Fitting a nanobody to a terminase small subunit

The site on this Caudoviricetes terminase small subunit poses a mixed chemical problem. Its helices and loops expose hydrocarbon side chains beside polar and charged groups, so a binder must cover the greasy surface without leaving those groups buried and unpartnered. All structures and effects on binding described here come from computational prediction, and none from laboratory measurement.

Target sequence: MSMTRRQKREAQQQRADMQAVLGTPEGRRVIAWVLDRCGLLAPNLRADPIHEGRRAVGLDIVSAMEAIDPLILPRILAEEITRKQRDASEQPEELSDED

Starting nanobody: EVQLVESGGGTVQPGGSLRLSCEVSGTGFLILSMGWDRQAPGKQRELVATISFSGVLNYADSVKGRFAISRDKDKNTVYLEMNNLKPEDTAVYYCDVYVFLGGRRSIEHSWGQGTQVTVSS

A model of the two together, with the target as the first chain:
């Protein structure tokens, strides 16, 4: 019974950790970064194993998150879009016309 | 922008059944979540059922075992099969969707105009 109890304890810890990650802005930003790297919102334009594998990992992560909060994905994506739009408007490297 | 077209409401006797549908139309969108809310007179709008992006189903406790949500991804349509209807199910039912608009790079939460469901003898 110890192997089954150990497996249950590990699964409970993984859910608790995901729940904690989703509960903080920092955790949600890391998740958004991971999902972007997985290509979640970009349809797989190439049918090759690397892109398919990355997308499959992204879908697994989303499924785990949605088991905790079914509406979490729109929230995470909206926060990331807003952050990127704000960062783009604050780019200080645009040229100054000062001579 | 997306448009939602709801149908399937009506009046039935207690114990009856209805099937609601909602089609999401437009261009340049990806559906993140689909579902149904309802609002009875004098009460707050409440979530009835959802299908998440990955296909996770969620139901309000009051409808579990009686209602079934499903979707047809090819038609961007969500359905709500309502069985064993009770007078307390009387409400306006709203299609409830979250979409990503790729061209605008935005998330929108949209509701339909609502369809009346009335359960009375």

Numbering runs sequentially along each chain and follows no antibody scheme. Initially, the nanobody's CDR2 loop surrounds target E66, while CDR1 and CDR3 cover target L41 and hydrophobic residues from L71 to I81. Each variant is made from and compared with the incumbent, the best design so far.

The first variant changes N to H at position 58, which rests against target P70, and I to V at position 107, which touches target L77, A78 and I81. The pair is predicted to be advantageous and becomes the incumbent. H58 keeps the proline contact, binder S52 joins it, and V107 exchanges target I81 for P74. The shorter side chain may seat CDR3 more snugly, though either mutation could be responsible.

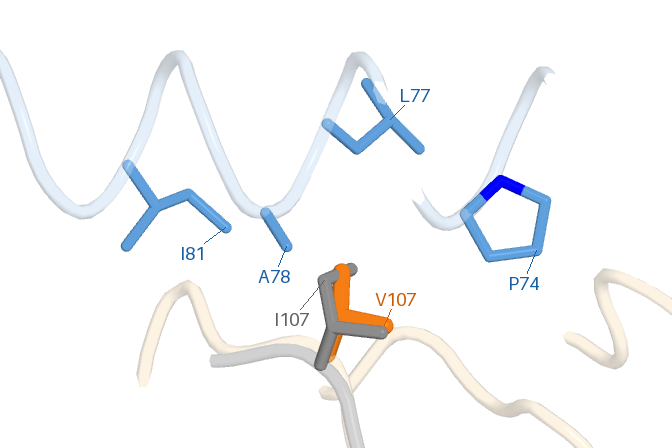
I to V at position 107, with the old side chain gray, the new one orange, and target P74, L77, A78 and I81 blue. Only one of the repeated predictions is pictured each time, with dashes for its possible hydrogen bonds; the text goes by what most predictions agree on, which may be fewer bonds.

In CDR1, L to Y at position 30 accompanies S to W at position 33. The leucine contacts target L41, while the serine grazes target L71 and P74. The predicted effect is severely damaging. No reliable binding arrangement emerges, so crowding by the larger rings is only a possibility.

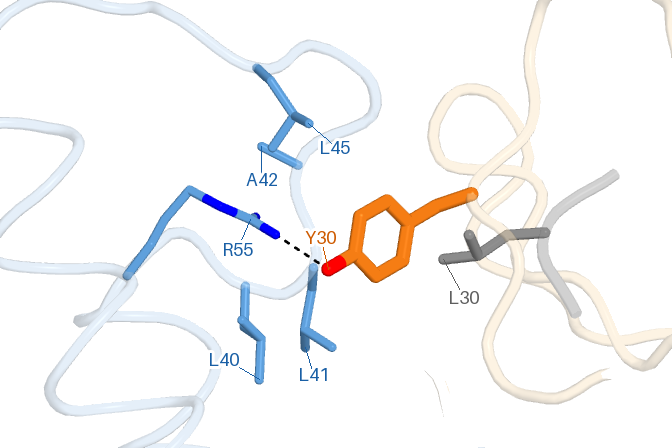
L to Y at position 30, beside target L40, L41, A42, L45 and R55.

The next mutations are F to G at position 53 and R to A at position 105. F53 lies against target L40, L59 and L73 and hydrogen bonds through its backbone to target E66; R105 sits near the similarly charged target K84. This variant is predicted to be highly damaging and cannot be placed with confidence. Stripping a ring from a leucine patch plausibly costs more than relieving charge repulsion returns.

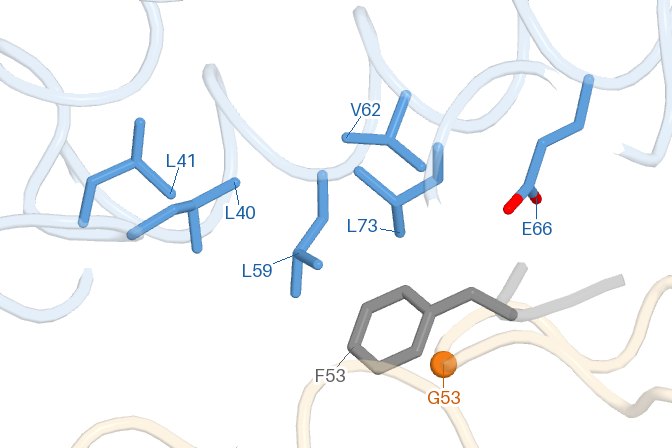
F to G at position 53, among target L40, L59, E66 and L73.

Another variant takes L to P at position 32, which touches target L73, P74 and L77, and F to W at position 100, which touches target L41 and I81. Heavy damage is predicted, and the binding geometry is uncertain. Proline may distort CDR1, or tryptophan may be too bulky.

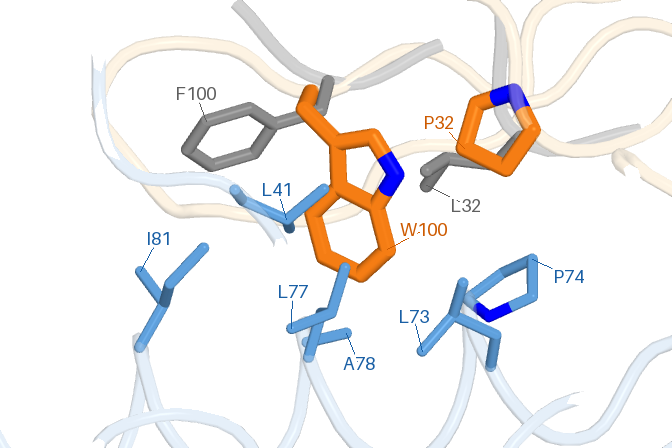
L to P at position 32 and F to W at position 100, overlaid on the incumbent's pose near target L41, P74, L77 and I81.

L to Y at position 32 is then paired with Y to I at position 98. Both original residues contact target P74, and Y98 also covers target L71. The combination is predicted to be strongly damaging. There is no dependable pose to inspect, but reshaping both side chains may spoil the fit around that proline.

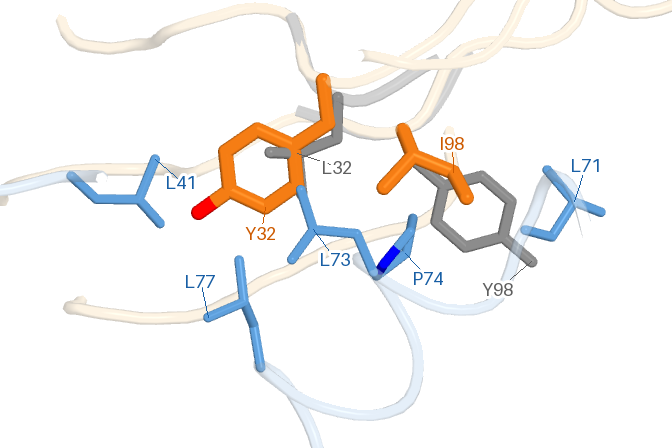
L to Y at position 32 and Y to I at position 98, overlaid on the incumbent's pose near target L71, P74 and L77.

S to I at position 33 and Y to L at position 98 both alter residues facing target L71 and P74, which the serine only brushes. The prediction is severely damaging, with no trustworthy placement of the binder. Hydrophobic character alone seems insufficient here.

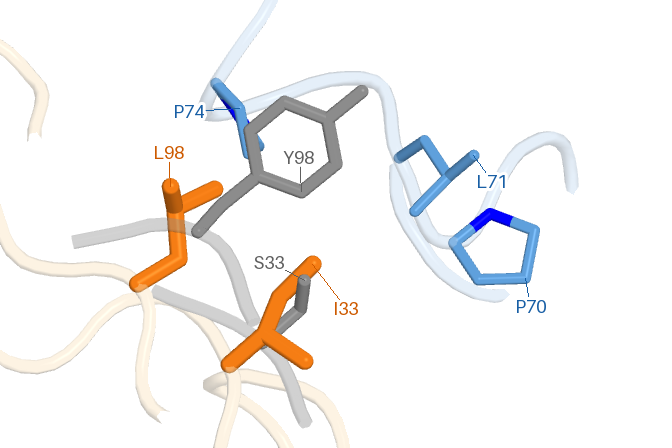
S to I at position 33 and Y to L at position 98, with target P70, L71 and P74.

In CDR3, F to G at position 100 replaces the ring against target L41 and I81, while R to F at position 105 replaces the charge near target K84. Together they are predicted to be damaging. G100 only skims target L41 and P43, F105 meets target D36 and K84, and the nanobody shifts. It gains contacts with target L71 and L77, but binder L32, S52 and F53 lose target P74, P70 and L73, respectively, probably a poor exchange.

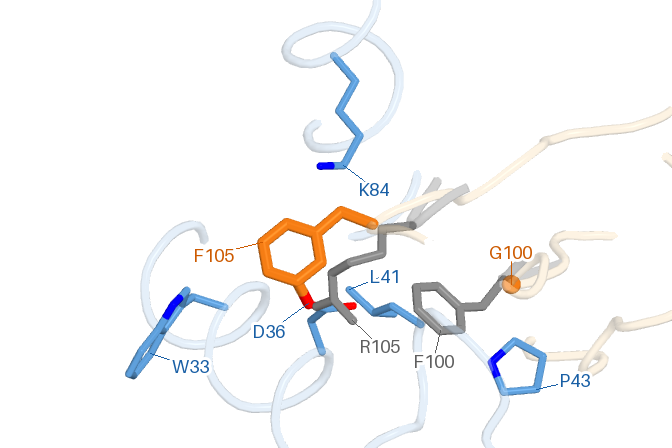
F to G at position 100 and R to F at position 105, with the old binder overlaid on the new pose near target D36, L41, P43 and K84.

The next variant combines S to T at position 54 with R to Y at position 105. The serine touches target S63 and hydrogen bonds to target E66; the arginine still neighbors target K84. This pair is predicted to be advantageous and is carried forward. T54 keeps the backbone and side-chain hydrogen bonds and adds packing against target V62 and E66, while Y105 lies on target I81. The extra methyl group, the new ring contact and the removal of repulsion could each contribute.

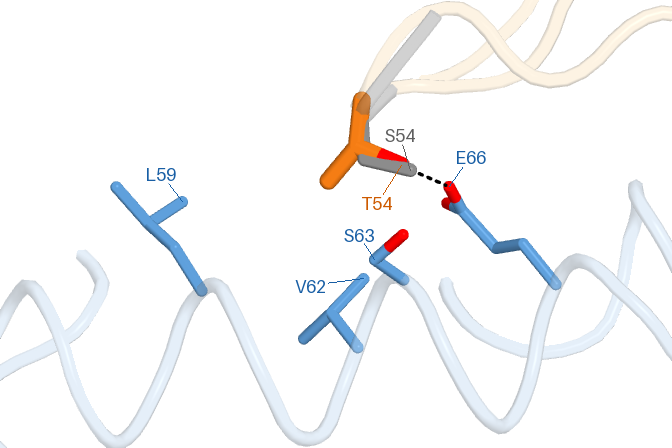
S to T at position 54, beside target L59, V62, S63 and E66.

L to F at position 32 and F to L at position 53 swap two hydrophobic residues. L32 currently contacts target P74 and L77, and F53 contacts target L59, L73 and, through its backbone, E66. The swap is predicted to be very damaging and leaves the pose unresolved. Because composition is unchanged, the shape at each position probably matters.

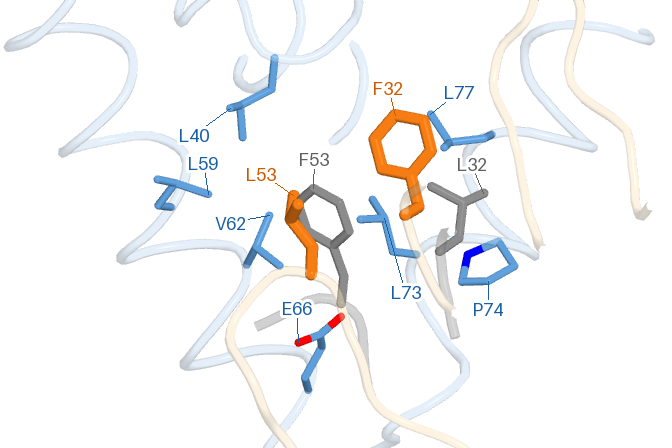
L to F at position 32 and F to L at position 53, with target L59, E66, L73, P74 and L77.

L to V at position 30 and S to K at position 33 alter light contacts, the former with target L41 and the latter with target L71 and P74. A damaging effect is predicted. V30 and K33 now press on target L41 and L71, respectively, and contacts with target L40 and K84 appear elsewhere. However, binder Y98 loses target L71 and binder V107 loses target P74, suggesting that lysine may displace more useful packing.

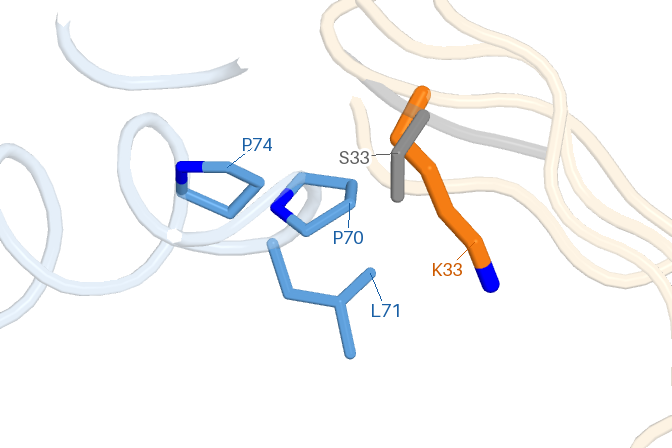
S to K at position 33, near target P70, L71 and P74.

T to Y at position 50 comes with Y to F at position 98. The threonine just reaches target P70 and L71, while Y98 covers target L71 and P74. The variant is predicted to be severely damaging, although Y50 packs against both of its target neighbors and binder Y105 gains a hydrogen bond to target K84. F98 loses target L71, perhaps through crowding by the new ring or the absence of its own hydroxyl.

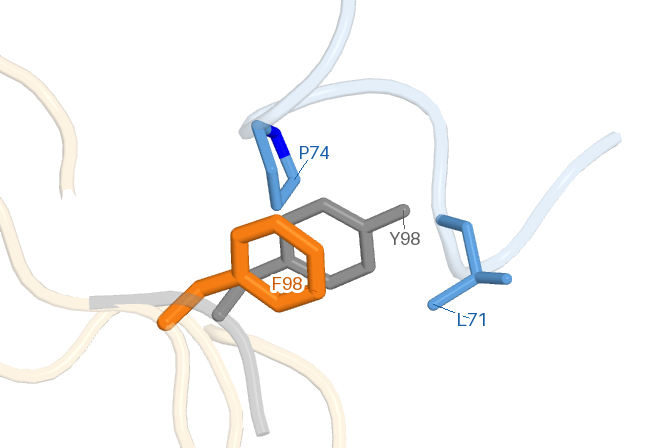
Y to F at position 98, with target L71 and P74.

Next come S to A at position 52 and F to L at position 100. S52 touches target E66 and P70 and hydrogen bonds to the glutamate; F100 contacts target L41 and I81. The mutations are predicted to be advantageous, giving a new incumbent. A52 retains the packing without the hydrogen bond, and L100 only grazes the ring's former partners. These contacts do not explain the gain.

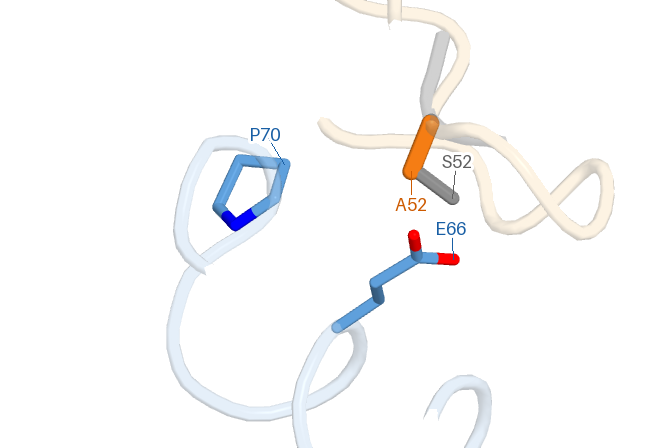
S to A at position 52, beside target E66 and P70.

G to L at position 102 and R to P at position 104 change a glycine with no persistent target contact and an arginine that brushes target Q85. They are predicted to be tolerated, and the incumbent stays. Neither new residue engages the target steadily, which probably explains the neutral result.

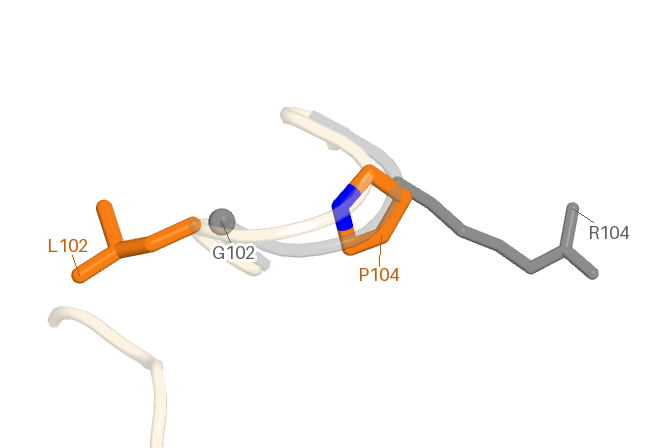
G to L at position 102 and R to P at position 104, with no target residue near enough to draw.

A further variant makes L to I at position 30, which lightly touches target L41, and Y to H at position 98, over target L71 and P74. It is predicted to be tolerated, with no clear gain, and is not adopted. H98 keeps both contacts, I30 and F53 of the binder add packing around target L41, and binder H58 hydrogen bonds to the backbone of target E66. Histidine may stand in for tyrosine as another flat, polar ring.

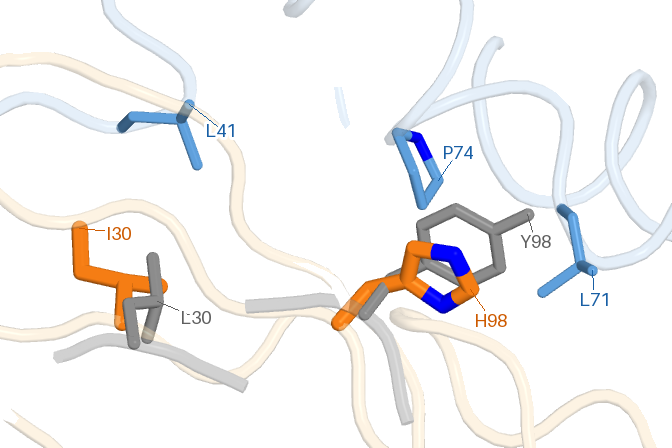
L to I at position 30 and Y to H at position 98, with target L41, L71 and P74.

Y to V at position 98 is combined with V to L at position 107. The tyrosine contacts target L71 and P74, and the valine target P74, L77 and A78. The predicted outcome is highly damaging. L107 keeps the same partners, but V98 no longer reaches target L71. That gap is a plausible cause, although extra bulk at 107 may contribute.

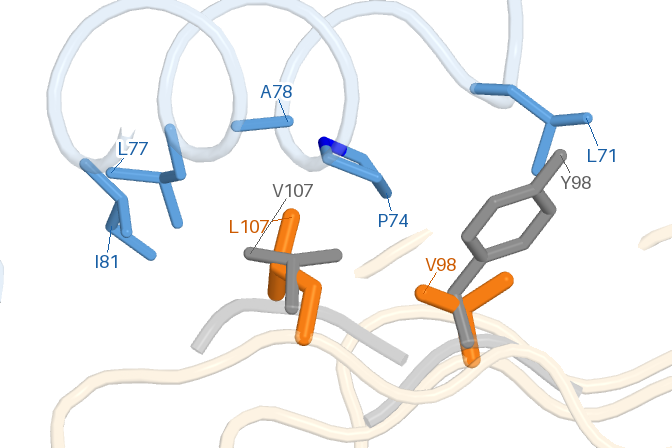
Y to V at position 98 and V to L at position 107, near target L71, P74, L77 and A78.

Y to H at position 98, against target L71 and P74, is also paired with G to L at position 102, which has no steady partner. This variant is predicted to be tolerated, leaving the incumbent in place. H98 preserves both contacts and L102 makes no lasting one, supporting the inference that histidine can do the tyrosine's job.

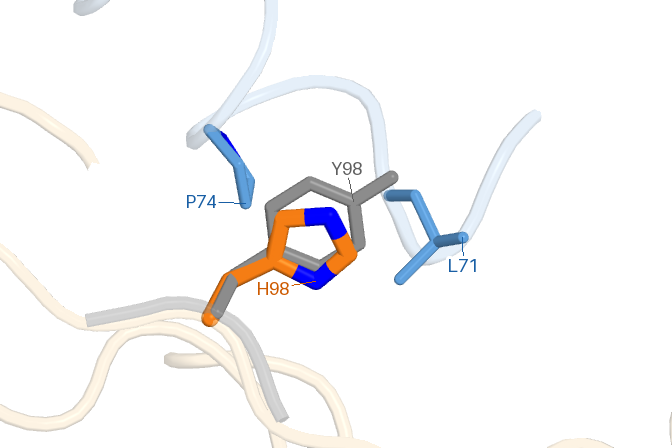
Y to H at position 98, beside target L71 and P74.

The best design carries A52, T54, H58, L100, Y105 and V107. Together these mutations are predicted to be strongly advantageous over the start, and the interface is modelled with confidence.

Final nanobody: EVQLVESGGGTVQPGGSLRLSCEVSGTGFLILSMGWDRQAPGKQRELVATIAFTGVLHYADSVKGRFAISRDKDKNTVYLEMNNLKPEDTAVYYCDVYVLLGGRYSVEHSWGQGTQVTVSS

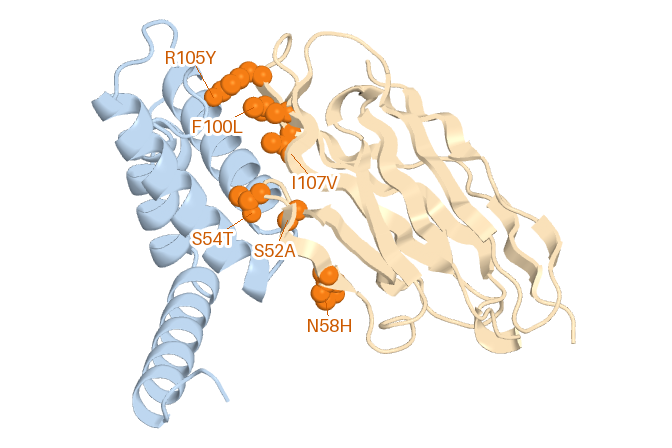
The final complex, with the target pale blue, the binder pale orange and side chains that differ from the start as orange spheres.

Around target E66, the predictions favor backbone hydrogen bonds from binder positions 53 and 54, with phenylalanine at 53 against target L73 and threonine at 54 supplying a hydroxyl and packing on target V62 and S63. Binder V56 flanks the glutamate, while a small A52, T50 and H58 cover target P70.

On the hydrophobic surface, they favor leucine at 32 and a compact valine at 107 against target P74 and L77, a polar ring at 98 spanning target L71 and P74, and tyrosine at 105, which lies on target I81 and hydrogen bonds through its backbone to target Q85. Leucine suffices at 100, and positions 102 and 104 appear permissive. The predictions disfavor enlarging S33 or T50, replacing L32 or F53, and putting an aliphatic side chain at 98, though each of these cautions rests on paired mutations.